Engineer: The target is a putative transcriptional regulator from Synechococcus sp. PCC 7502.

Target sequence: MVTSHQSAKLIKELRYRLGMTQEQFAVQLGVTVSAVNRWENGKVQPSPLALRAMEYLANKDHAMADA

Starting minibinder: MSEAEKIFRKLKRIYKAFVKQNSDPQLRFAVLHLLFIGVSAIRGEPKSEIRRQVKEFYENYKDQLPEDIRKAIEEVLAEL

Co-folded model of the target and the binder:
Amino acid sequence: MVTSHQSAKLIKELRYRLGMTQEQFAVQLGVTVSAVNRWENGKVQPSPLALRAMEYLANKDHAMADA
Amino acid sequence: MSEAEKIFRKLKRIYKAFVKQNSDPQLRFAVLHLLFIGVSAIRGEPKSEIRRQVKEFYENYKDQLPEDIRKAIEEVLAEL
């Protein structure tokens, strides 16, 4: 089982690799910056929909797609 | 093709194979981490650090992964 702490680490790493602030990341995902902050601090698990959106965003990134 | 590009392509192939057979969003997001490691290889991270990260991922998740995925990761580790 993936814990909220493990998810928090992965989410923060994704955002850093995309070169985004929490605000920019929130805009791209259609969520509040507060939600992103809570995810990255391990306070709440993202919904299945949010996780799918993050996966989609990672797959659309030029660095990951081109390499 | 550089060795870093070969490593990245293998890790990407593993991720793509996993998501074709698995719908658990949390586990899919965890396995996506292999792509992050592959990008690190392309960006020049030393091979020893790439091996450490792939091994850590493997040890953390091997019991949650299908056999074909687990074996594919083991093959990458053997090459690192």

Analyst: All structures and binding effects here are computed predictions, not measurements.

Engineer: Is binding better after Q26I/L32K in the binder, or not?

Analyst: Not. It's predicted to be far worse. In the starting design, Q26 rests against target V2 and L51, and L32 against target E55 and A58. Putting a charge where leucine fits may be costly, but the variant can't be placed reliably, so the cause is uncertain.

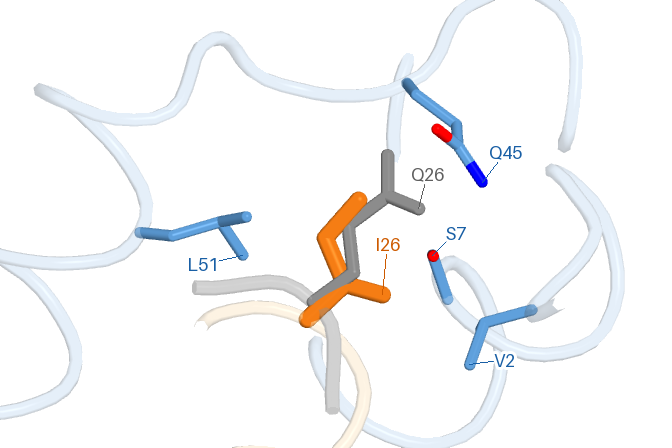
Q26I near target V2, S7, Q45 and L51, with the old side chain gray, the new one orange and target residues blue. These views use one predicted model apiece and draw its polar contacts as dashes; the text counts only contacts that most of the models share.

Engineer: Does V19Y/A30R outperform the parent sequence?

Analyst: No, it's predicted to underperform badly. Binder V19 only grazes target E55, and A30 target L10. Larger side chains might crowd these spots, though there is no dependable model of the complex to show it.

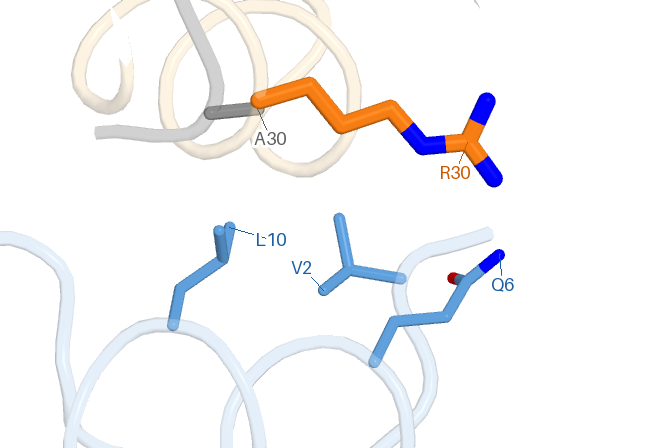
A30R near target V2, Q6 and L10.

Engineer: Would P25Y/H33N strengthen the binder's grip?

Analyst: No, the predicted grip weakens. Binder P25 sits against target P48 and L51, and H33 against target L10 and E13. Bulky tyrosine or shorter asparagine could spoil those fits, but the new binding geometry is unresolved.

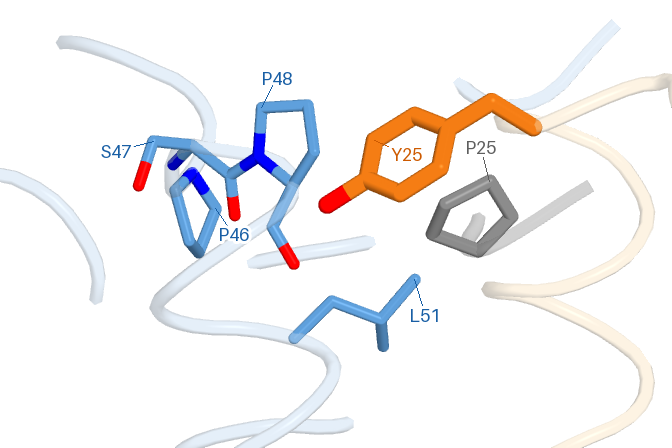
P25Y near target P48 and L51.

Engineer: Is complex formation favored or disfavored by L35S/I42E?

Analyst: Strongly disfavored, by prediction. Binder L35 brushes target N59, and I42 touches target A67. Making both polar may cost hydrophobic packing, including within the binder. No trustworthy arrangement emerges to confirm that.

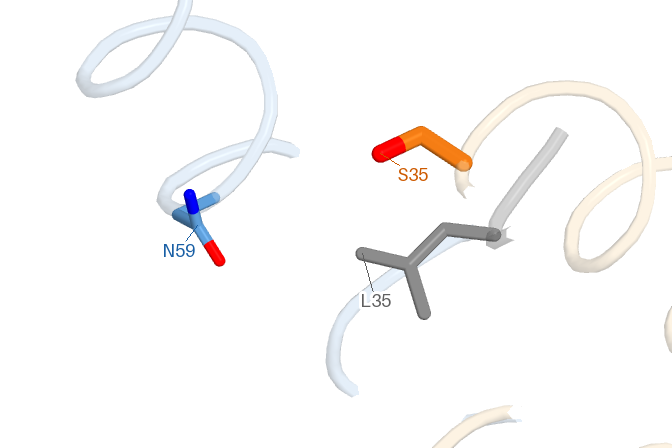
L35S near target N59, with the variant laid onto the earlier design's pose.

Engineer: How does R28A/Y61N look for binding?

Analyst: Poor; modeled binding deteriorates sharply. Binder R28 forms a salt bridge with target E55, despite lying near the positive target R52. Y61 skims target V2, Q6 and L10. Alanine can't make that bridge, a plausible cost, though the variant's placement is uncertain.

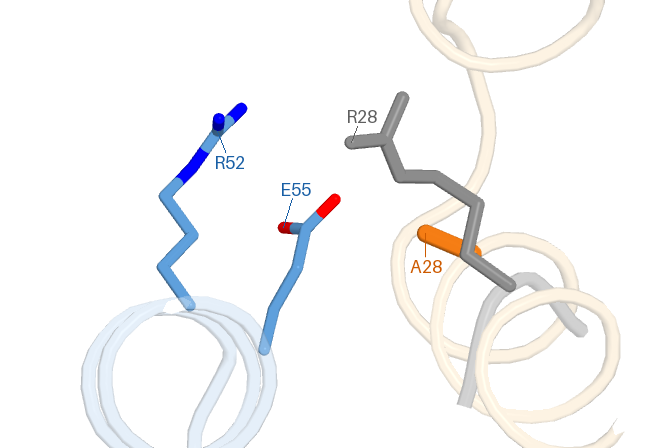
R28A near target R52 and E55.

Engineer: Is binding better after H33K/S40D?

Analyst: Yes, predicted to be far better. Binder K33 keeps histidine's contact with target L10 and adds a salt bridge to target E13. D40 turns serine's hydrogen bond with target R17 into a salt bridge, and binder F36 gains contact with target L10. Matching charges probably helps, though neither substitution is isolated. This becomes the parent sequence.

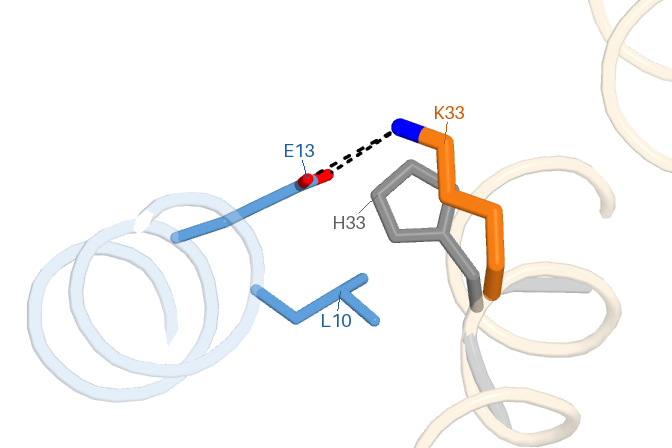
H33K near target L10 and E13.

Engineer: Does K12F/R28F outperform that parent sequence?

Analyst: No, it falls far short in the predictions, without a credible bound arrangement. Binder K12 lightly touches target D66, and R28 pairs with target E55. Both positive charges facing these acidic residues disappear, which may explain the loss.

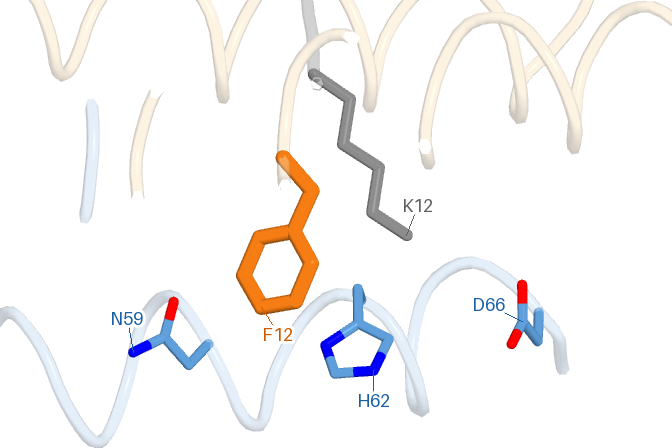
K12F near target N59, H62 and D66.

Engineer: Would F29L/V39Y tighten the grip?

Analyst: No, it's expected to loosen greatly. Binder F29 lies among target L10, I11, L14, L51 and M54, whereas leucine reaches only M54. Binder V39 just grazes target R17, while tyrosine contacts target H62 and A65 and hydrogen-bonds to the H62 backbone. Binder K33 and F36 also lose target L10. The new contacts apparently can't make up for an underfilled hydrophobic patch.

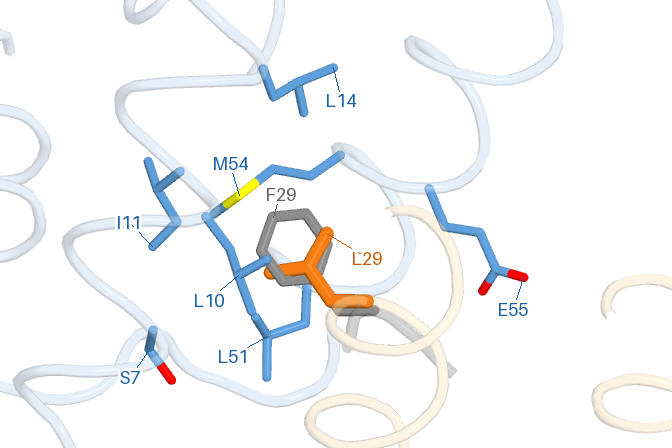
F29L near target L10, I11, L14, L51 and M54.

Engineer: Is complex formation favored or disfavored by D40S/Q64K?

Analyst: Neither; it's predicted to stay about the same. Binder S40 returns to a hydrogen bond with target R17. K64, like glutamine, touches target M1 and hydrogen-bonds to its backbone. Unless K64 compensates, the salt bridge at 40 is dispensable, suggesting that K33 supplied much of the earlier gain. The parent sequence stays.

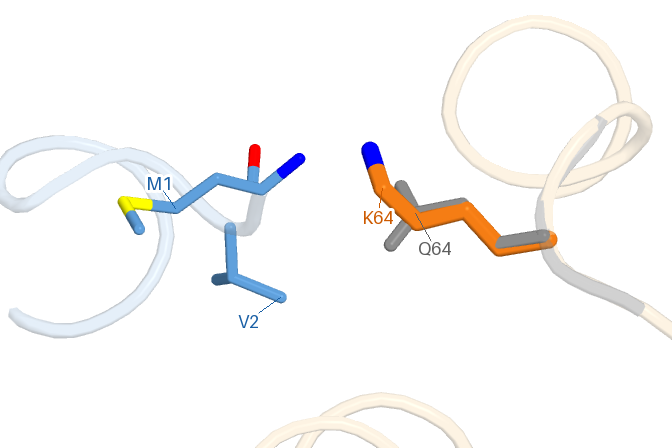
Q64K near target M1 and V2.

Engineer: How does K16H/F36D look?

Analyst: Poor, with a large drop in predicted binding. Binder position 16 loses its hydrogen bond to target N59. F36 covers target L10, E13, L14 and R17, while aspartate keeps only R17, with a salt bridge, and hydrogen-bonds to target H62. Those polar links seem a poor trade for the ring's broad coverage, though K16H may contribute.

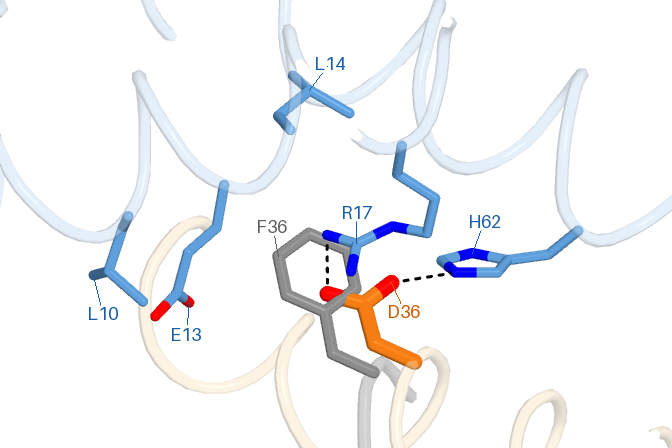
F36D near target L10, E13, L14, R17 and H62.

Engineer: Is binding better after L27M/A41V, or not?

Analyst: Better, according to the prediction. Binder M27 only brushes target V2, as leucine does, and neither residue at 41 holds a lasting target contact. The contacts don't explain the gain. Both substitutions join the parent sequence.

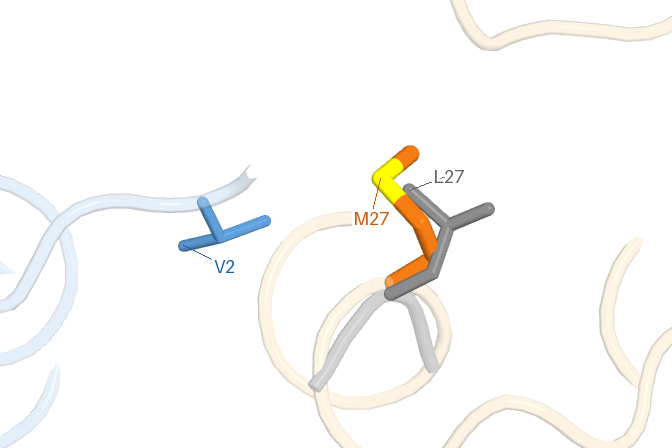
L27M near target V2.

Engineer: Does F8I/A30G outperform the updated parent sequence?

Analyst: No, they're predicted to perform alike. Binder I8 keeps phenylalanine's contact with target A67 but loses D66. G30 still grazes target L10 but no longer V2. Binder K12 and I42 pick up contacts with target A67, perhaps offsetting the losses. Neither substitution is kept.

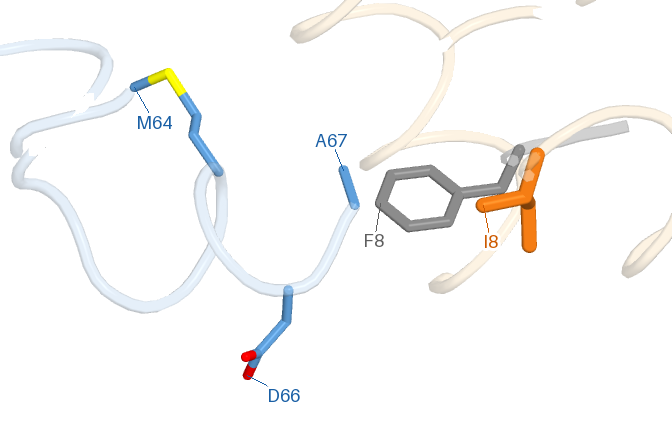
F8I near target M64, D66 and A67.

Engineer: Would S23D/D40N strengthen the grip?

Analyst: No, modeled binding stays roughly where it was, so the parent sequence stands. Binder position 23 keeps its backbone hydrogen bond to target R52, which needs no particular side chain. N40 replaces the salt bridge to target R17 with a hydrogen bond, again suggesting that a neutral polar partner suffices.

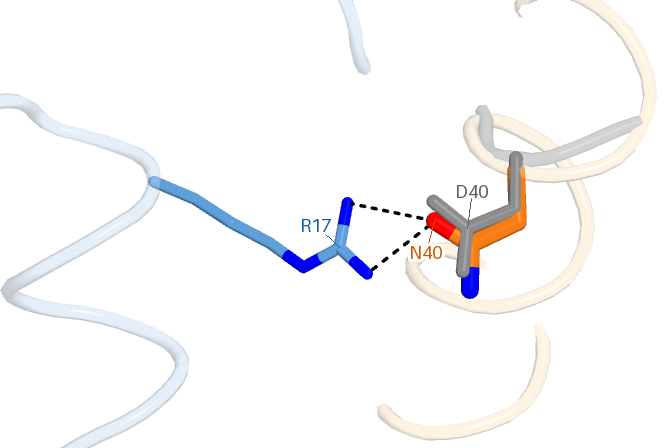
D40N near target R17.

Engineer: Does R43K/A78G favor complex formation?

Analyst: It's predicted to leave formation about unchanged. Binder R43 sits near the like-charged target R17, while lysine makes no persistent target contact. Position 78 makes none before or after. Any repulsion relieved is presumably minor, and the pair isn't carried forward.

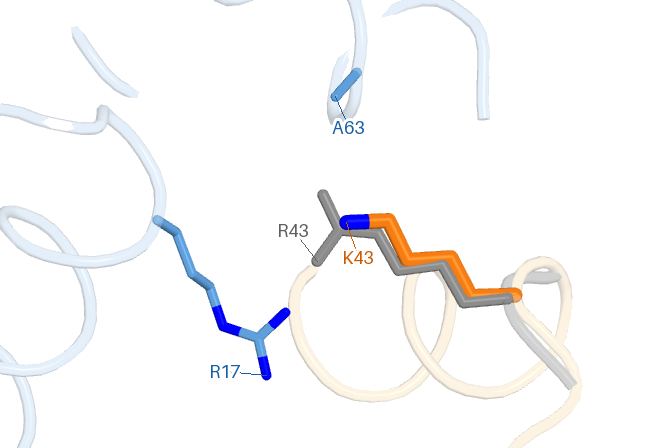
R43K near target R17 and A63.

Engineer: How does F8Q/A30S look for binding?

Analyst: Promising: predicted binding improves. Binder Q8 gives up phenylalanine's contact with target D66 but still touches A67 and hydrogen-bonds to its backbone. S30, like alanine, skims target V2 and L10, and binder Q26 gains a hydrogen bond to target S7. The added bonds may explain the gain, though neither substitution can take sole credit. Both enter the parent sequence.

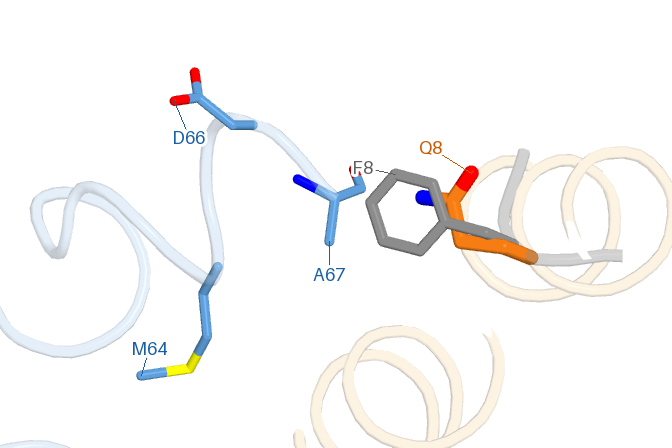
F8Q near target M64, D66 and A67.

Engineer: Is binding better after R28Q/F36L?

Analyst: No, it's predicted to be worse. Binder Q28 trades the salt bridge with target E55 for a hydrogen bond to target R52. L36 retains target E13, R17 and M64 but no longer reaches L10 or L14, and binder Q8 loses target A67. The lost charge pair and reduced hydrophobic coverage could both matter.

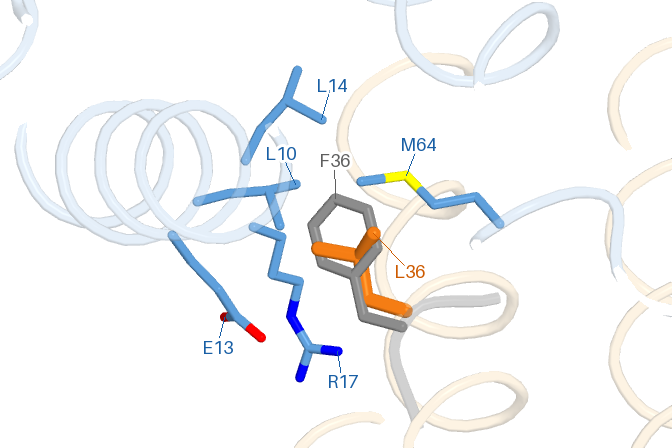
F36L near target L10, E13, L14, R17 and M64.

Engineer: Does Y15M/F36W outperform the parent sequence?

Analyst: No, it's predicted to do far worse. Binder M15 loses tyrosine's hydrogen bond to target N59. W36 keeps most of phenylalanine's contacts but loses target M64. Binder L32 also leaves target A58, and K12 loses its bond to the target A65 backbone. The larger ring may disturb the fit, but its effect can't be separated from Y15M.

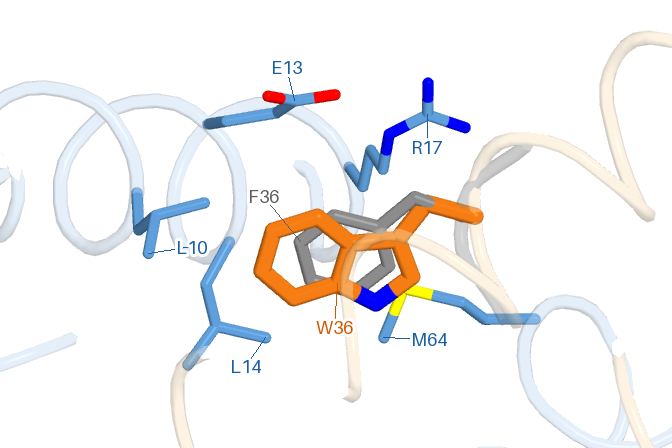
F36W near target L10, E13, L14, R17 and M64.

Engineer: Which design is best overall?

Analyst: The one carrying F8Q/L27M/A30S/H33K/S40D/A41V. It's predicted to bind far better than the start, with a confidently modeled interface.

Its sequence: MSEAEKIQRKLKRIYKAFVKQNSDPQMRFSVLKLLFIGVDVIRGEPKSEIRRQVKEFYENYKDQLPEDIRKAIEEVLAEL

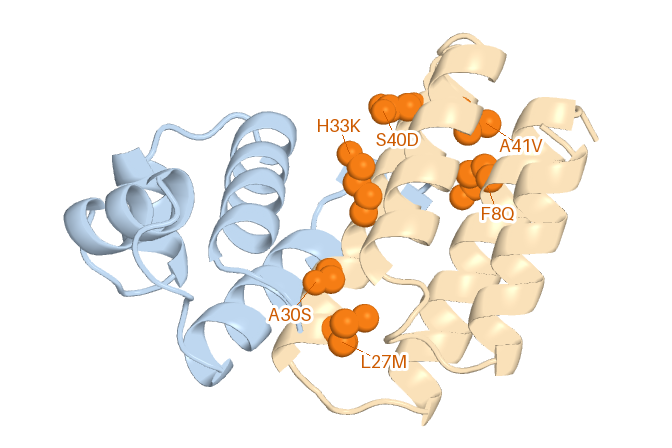
The whole final complex, with the target pale blue, the binder pale orange and side chains that differ from the start as orange spheres.

Engineer: What does this target want from a binder?

Analyst: The predictions favor a central helix bearing two phenylalanines: F29 against target L10, I11, L14, L51 and M54, and F36 across target L10, E13, L14, R17 and M64. Binder P25 and L32 extend that nonpolar surface. Around it, they favor lysine at 33 for target E13, arginine at 28 for target E55, and a polar residue at 40 for target R17, where aspartate, serine and asparagine all appear workable. At the edges, the favored design hydrogen-bonds through Q8 to the target A67 backbone, Y15 to target N59, and Q26 to target S7.

The predictions argue against replacing either phenylalanine, removing the charge at 28, or making 32, 35 and 42 polar. Because the substitutions come in pairs, each single-position preference remains an inference.